Engineer: The target is a DUF4279 domain-containing protein from Stenotrophomonas, and the site spans several strands and their neighbouring loops.

The target sequence: MSIQVTNISLRIWHPSMRASDIALEFGLTPRFSRTVGDPRPPSSDGGLYDETYVSMQLVSKASVELDEELRRWCDVLSAKARFLDEIVGGGGKAEFYVSLFTEALGGFELDHSLLKRIVELSLGVSVEIYPPVAG

The starting antibody Fv: VH: QVQLQESGPGLVKPSQTLSLTCSFSGFSLSDRRMAAGWIRQPSGKGLEWLAHINYEDEAYYNPSLKSRLTISKDTSKNQVSLKITSVTAADTAVYFCAHIWNIHLLIAYWGQGTLVTVSS VL: DIQMTQSTSSLSASVGDRVTITCRASQSVGNDLNWYQQKPGKAVKLLIYYVILRSSGVPSRFSGSGSGTDYTLTISSLQQEDFATYFCQQSLLLPLTFGQGTKLEIK

Analyst: Structures and binding changes alike come from a model's predictions, not measurements. Numbering runs sequentially along each chain. Antibody residues are marked heavy or light; all others are the target's.

Engineer: Heavy Trp101 rests against Phe101, Tyr130 and Val133, while light Asn31 grazes Ser60, Lys61 and Ala62. How do heavy Trp101 to Lys and light Asn31 to Leu look for binding?

Analyst: Unremarkable, with predicted binding unchanged, so the parent sequence stays. The lysine finds no steady partner, while the leucine meets Ser60 and Lys61, possibly compensating.

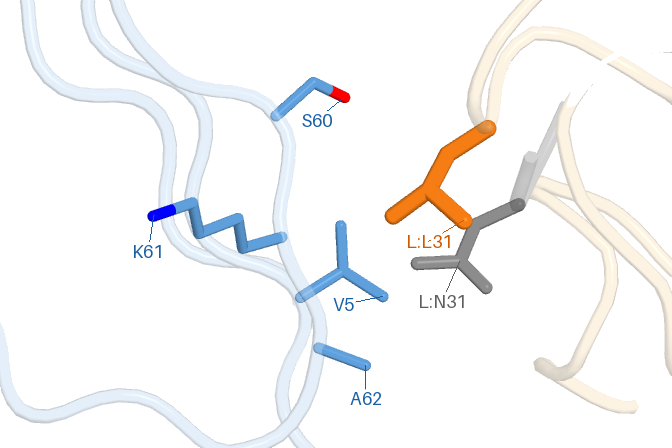
Light Asn31 to Leu near target Ser60, Lys61 and Ala62, with the old side chain gray, the new orange and target residues blue. Here and below, any dashes link polar atoms that lie close in one sampled model; the description keeps to bonds found in a majority of the models.

Engineer: Light Ser55 only brushes Val133. Say we swap light Ser55 to Thr. Gain, loss or no real change?

Analyst: A predicted gain, and this becomes the parent sequence. Threonine settles against Val133, its extra methyl probably improving the hydrophobic fit, and light Tyr50 picks up Val5.

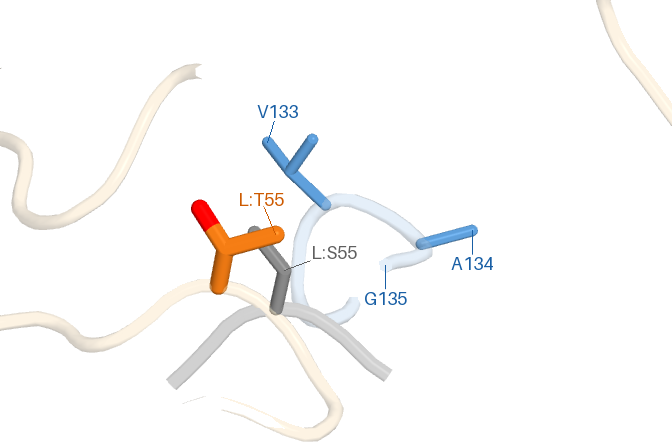
Light Ser55 to Thr beside target Val133, Ala134 and Gly135.

Engineer: Heavy Tyr61 skims Ser43, and heavy Leu106 skims Val133. Does binding survive heavy Tyr61 to Ser and heavy Leu106 to Val intact?

Analyst: Yes, intact in the model, though neither swap is kept. Neither replacement holds a steady contact, suggesting those glancing touches matter little.

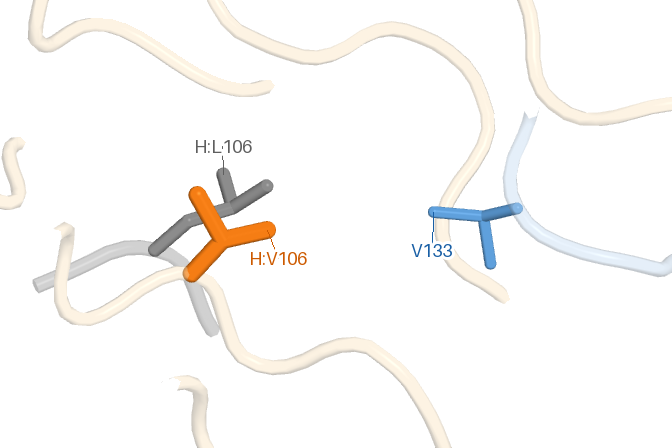
Heavy Leu106 to Val near target Val133.

Engineer: Heavy Ile103 lies against Tyr97, and light Arg54 just reaches Pro132. Is binding impaired by heavy Ile103 to Lys with light Arg54 to Leu?

Analyst: No, it's predicted to be preserved, and the parent sequence stands. The leucine has no lasting contact. The lysine keeps Tyr97 and hydrogen-bonds to Arg31 through its backbone, perhaps offsetting repulsion from nearby Arg11.

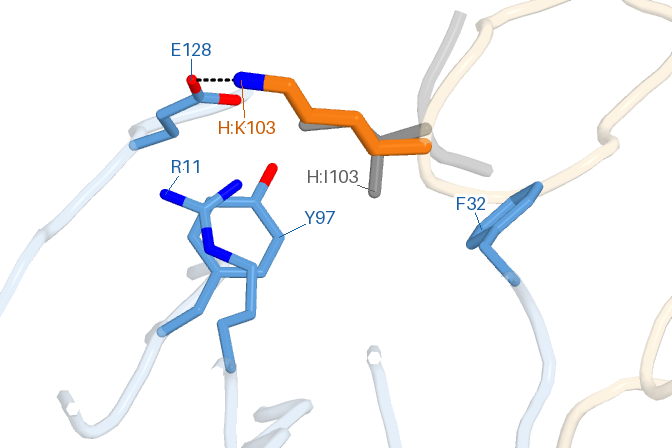
Heavy Ile103 to Lys among target Arg11, Phe32, Tyr97 and Glu128.

Engineer: Light Thr55 contacts Val133, and the backbone of light Leu92 bonds to Arg31. How do light Thr55 to Leu and light Leu92 to Asp look?

Analyst: Very poor; predicted binding deteriorates sharply, and both are dropped. The model cannot place the antibody reliably, so no contacts explain the loss.

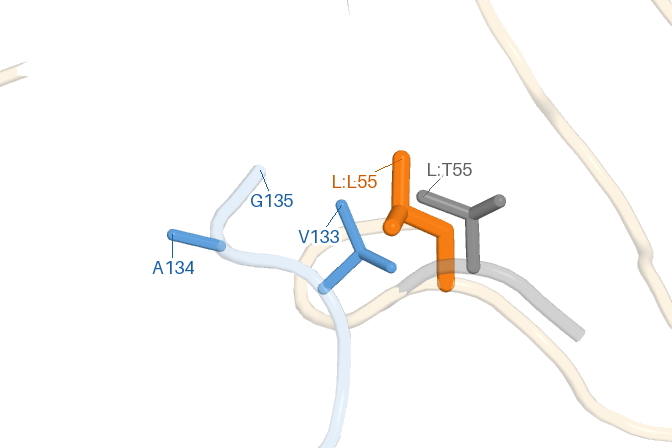
Light Thr55 to Leu with target Val133, Ala134 and Gly135.

Engineer: Say we swap light Leu92 to Asn alone, at that same backbone bond to Arg31. Gain, loss or neither?

Analyst: No real change is predicted, and it isn't kept. Asparagine only grazes Arg31, so that bond seems dispensable.

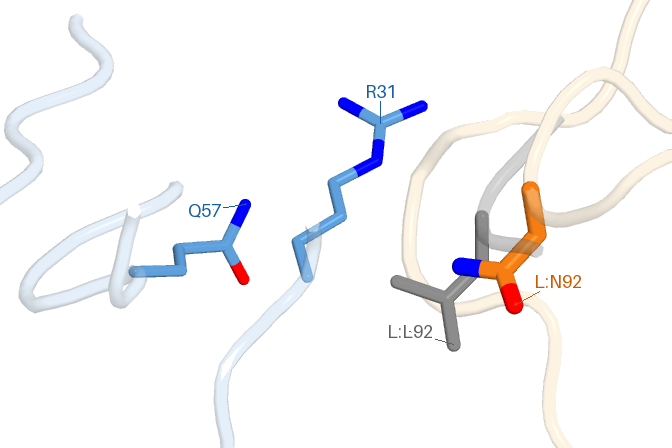
Light Leu92 to Asn near target Arg31 and Gln57.

Engineer: Light Asp32 forms a salt bridge with Arg31. Light Tyr50 touches Val5 and Phe101 and hydrogen-bonds to Asn7. Does binding survive light Asp32 to Glu and light Tyr50 to His?

Analyst: Yes, and it's predicted to improve, so both join the parent sequence. Glutamate bridges Arg31 and Lys61, histidine lies against Lys61 and Phe101, and heavy His104 and light Asn31 gain hydrogen bonds to Lys61. The longer acid and smaller ring probably help recruit that lysine, though this round cannot separate them.

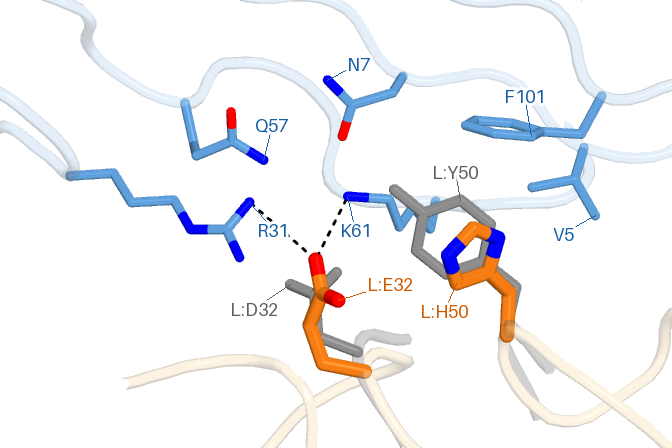
Light Asp32 to Glu and light Tyr50 to His among target Asn7, Arg31, Lys61 and Phe101.

Engineer: Heavy Leu105 brushes Arg31, and heavy Ala108 sits against Val133. Is binding impaired by heavy Leu105 to Thr with heavy Ala108 to Tyr?

Analyst: Yes, impaired in the prediction, so neither stays. Threonine hydrogen-bonds to Arg31 and the new tyrosine meets Val133, but heavy Tyr109 loses that valine. The added ring may crowd its neighbour.

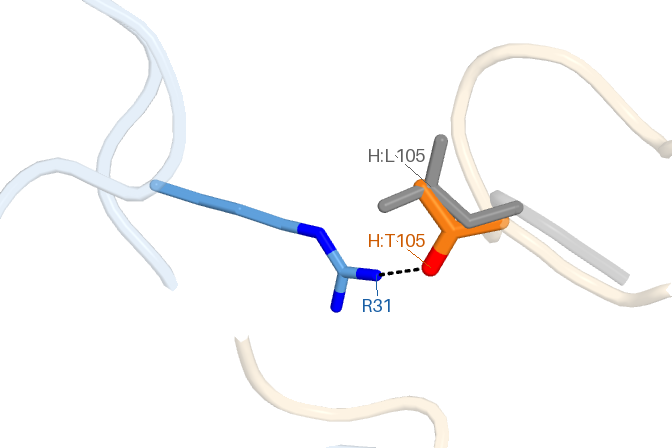
Heavy Leu105 to Thr beside target Arg31.

Engineer: Light Ser91 bonds to Arg31 through its backbone. How does light Ser91 to Thr look?

Analyst: Unremarkable, with computed binding unchanged, and it isn't adopted. The bond persists, presumably because either side chain permits it.

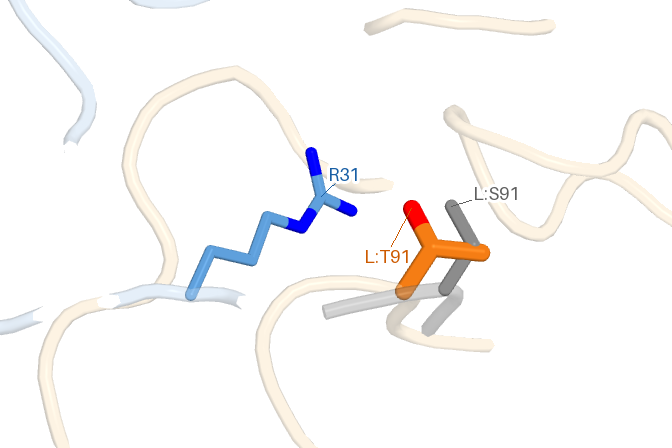
Light Ser91 to Thr beside target Arg31.

Engineer: Heavy Tyr109 covers Val133 and Ala134, bonding to the latter's backbone, while light Leu92 now only skims Arg31. Say we swap heavy Tyr109 to Met and light Leu92 to Tyr. Gain, loss or neither?

Analyst: No real change is expected, so the parent sequence stands. Methionine just reaches Ala134, and tyrosine grazes Arg31. New backbone bonds elsewhere, to Ser43 and Ser60, may offset the lost packing.

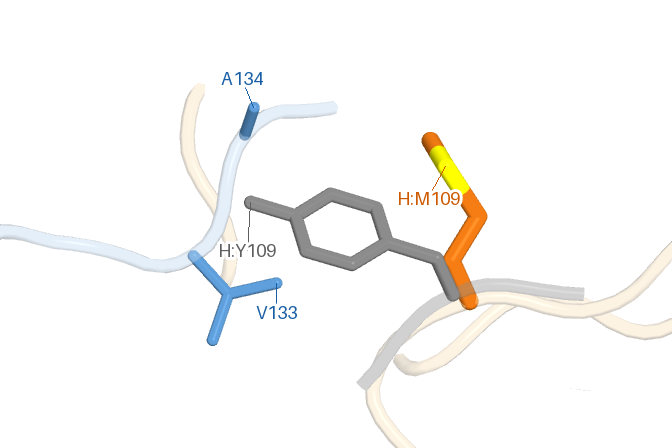
Heavy Tyr109 to Met near target Val133 and Ala134.

Engineer: Heavy Ala59 lightly touches Pro41 and Pro42. Does binding survive heavy Ala59 to Thr intact?

Analyst: Yes, intact as modelled, but the swap isn't kept. Threonine only brushes Pro41 and Ser43, suggesting a peripheral position.

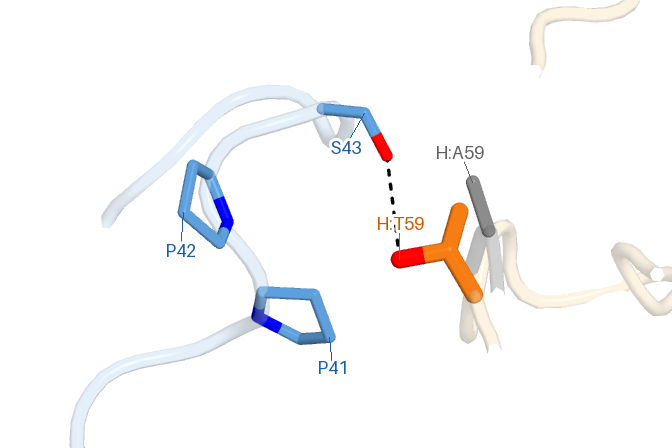
Heavy Ala59 to Thr near target Pro41, Pro42 and Ser43.

Engineer: Heavy Leu106 grazes Val133, and light Leu53 nestles against Gln4, Val5 and Phe101. Is binding impaired by heavy Leu106 to Ile with light Leu53 to Val?

Analyst: Yes, severely in the prediction, and both are discarded. Isoleucine has no steady partner, valine keeps only Gln4, and heavy His104 loses Lys61. Since heavy Leu106 tolerates valine in an earlier round, shortening light Leu53 is the likelier cause.

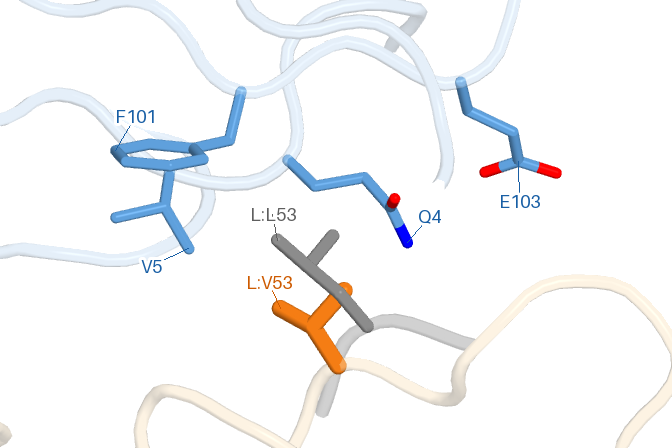
Light Leu53 to Val among target Gln4, Val5, Phe101 and Glu103.

Engineer: Heavy Glu58 touches Pro41 and hydrogen-bonds to target Tyr49, while heavy Ile103 contacts Tyr97. How do heavy Glu58 to Asp and heavy Ile103 to Asp look?

Analyst: Promising: predicted binding improves, and both enter the parent sequence. Heavy Asp58 keeps target Tyr49 and forms salt bridges with Arg34 and Arg40, while heavy Glu56 also pairs with Arg34. Heavy Asp103 retains Tyr97 and bonds to Arg31 through its backbone, but sits near the like-charged Glu128. Better pairing with the arginines plausibly outweighs that repulsion.

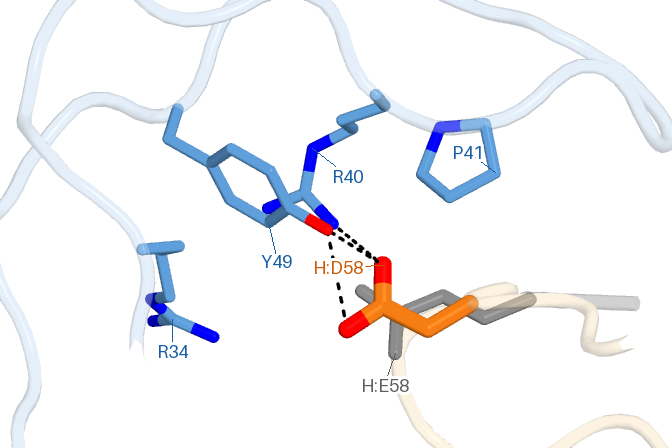
Heavy Glu58 to Asp among target Arg34, Arg40, Pro41 and Tyr49.

Engineer: Say we swap heavy Asp103 to Tyr, there beside Arg31, Tyr97 and Glu128. Gain, loss or neither?

Analyst: No real change in computed binding, so aspartate stays. Tyrosine keeps the backbone bond, hydrogen-bonds to target Ser9, Ser55 and Gln57, and lies against Arg31, Phe32 and Tyr97. The contacts don't explain why this brings no gain.

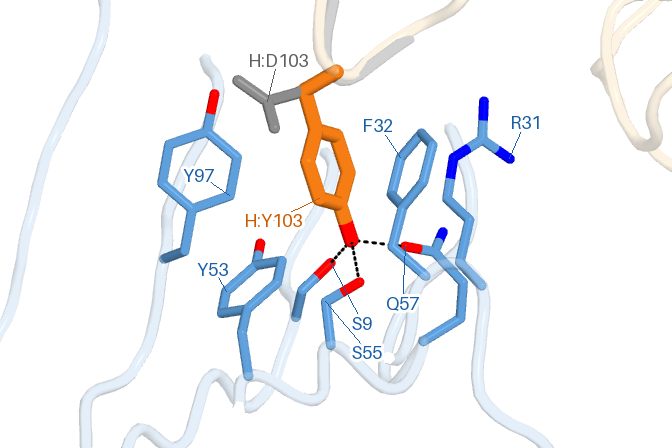
Heavy Asp103 to Tyr among target Ser9, Arg31, Phe32, Ser55, Gln57 and Tyr97.

Engineer: The backbone of light Arg54 now bonds to Glu103. Does binding survive light Arg54 to Asn?

Analyst: Yes, it's predicted intact, and the parent sequence stands. Asparagine scarcely reaches Glu103, so that bond probably contributes little.

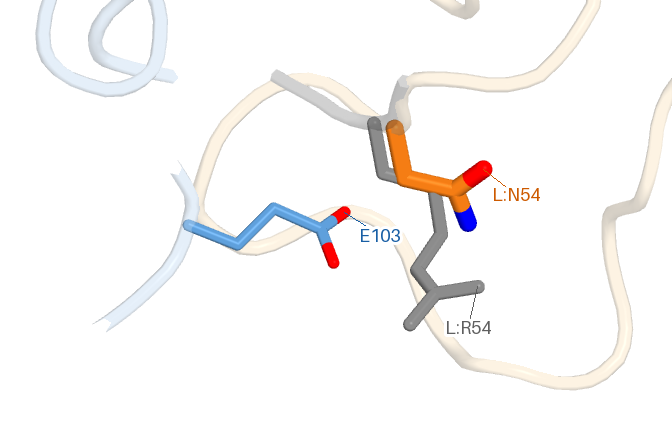
Light Arg54 to Asn near target Glu103.

Engineer: Light Ile52 rests on Ile3 and Val5, and light Thr55 on Val133. Is binding impaired by light Ile52 to Leu with light Thr55 to Leu?

Analyst: Yes, impaired as modelled, so neither is kept. Light Leu52 holds only Ile3, and light Leu55 merely brushes Pro131. Val133 also loses heavy Trp101, heavy Ala108 and light Leu46. Both rounds containing light Leu55 fare worse, suggesting it is too bulky, though neither isolates it.

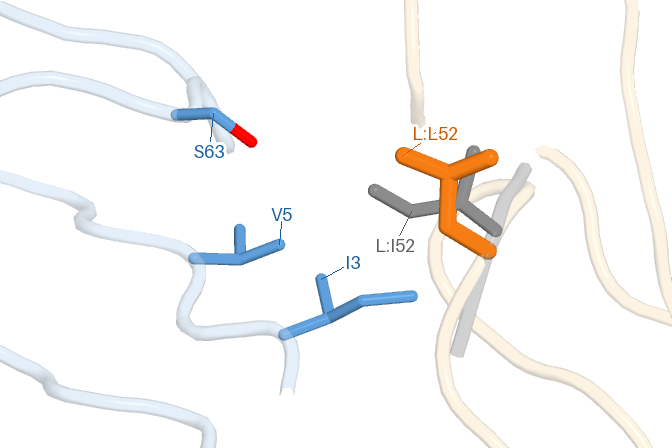
Light Ile52 to Leu near target Ile3, Val5 and Ser63.

Engineer: Heavy Glu56 pairs with Arg34, and its backbone bonds to Arg40. Light Tyr49 touches Val133 and bonds to that valine's backbone. How do heavy Glu56 to Trp and light Tyr49 to Trp look?

Analyst: Poor; predicted binding deteriorates, and both are dropped. Heavy Trp56 keeps the Arg40 bond but forfeits the salt bridge. Light Trp49 spreads over Phe101, Pro132 and Val133 without the hydrogen bond, and light Leu53 loses Phe101. Extra bulk apparently cannot replace those interactions.

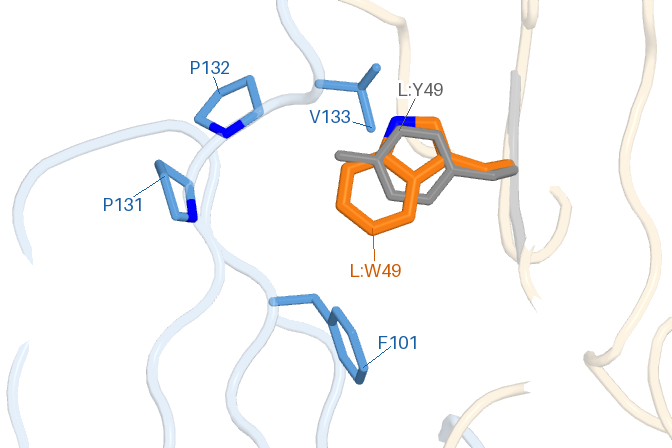
Light Tyr49 to Trp among target Phe101, Pro131, Pro132 and Val133.

Engineer: Which design comes out best?

Analyst: The one carrying light Ser55 to Thr, light Asp32 to Glu, light Tyr50 to His, heavy Glu58 to Asp and heavy Ile103 to Asp. Its predicted binding is far better than at the start, with a confidently modelled interface.

Its sequence: VH: QVQLQESGPGLVKPSQTLSLTCSFSGFSLSDRRMAAGWIRQPSGKGLEWLAHINYEDDAYYNPSLKSRLTISKDTSKNQVSLKITSVTAADTAVYFCAHIWNDHLLIAYWGQGTLVTVSS VL: DIQMTQSTSSLSASVGDRVTITCRASQSVGNELNWYQQKPGKAVKLLIYHVILRTSGVPSRFSGSGSGTDYTLTISSLQQEDFATYFCQQSLLLPLTFGQGTKLEIK

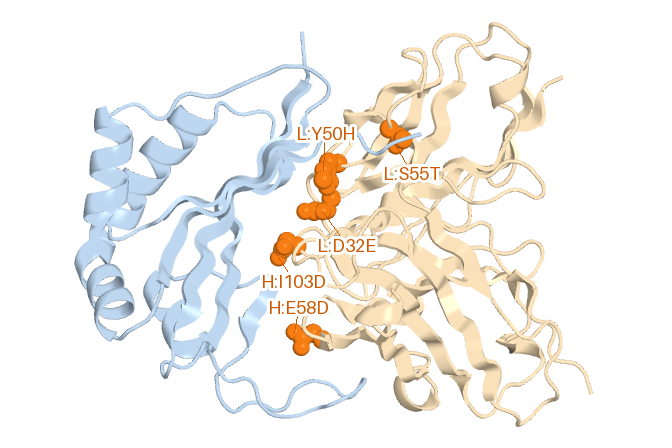
The whole final complex, with the target pale blue, the antibody pale orange and the changed side chains as orange spheres.

Engineer: What does this target want from a binder?

Analyst: The predictions favor acids of suitable length facing its basic residues: light Glu32 at Arg31 and Lys61, heavy Asp58 at Arg34 and Arg40, and heavy Glu56 at Arg34. Light His50 and heavy His104 supply rings against Lys61 and Phe101.

They also favor a close hydrophobic fit, with compact light Thr55, small heavy Ala108 and hydrogen-bonding light Tyr49 around Val133, and light Ile52 and light Leu53 over Ile3 and Val5. Heavy position 103 tolerates varied chemistry, and extra contacts there bring no predicted gain.

Avoid bulkier residues around Val133, shortening light Leu53 or removing the charge of heavy Glu56, bearing in mind that each warning rests on paired swaps.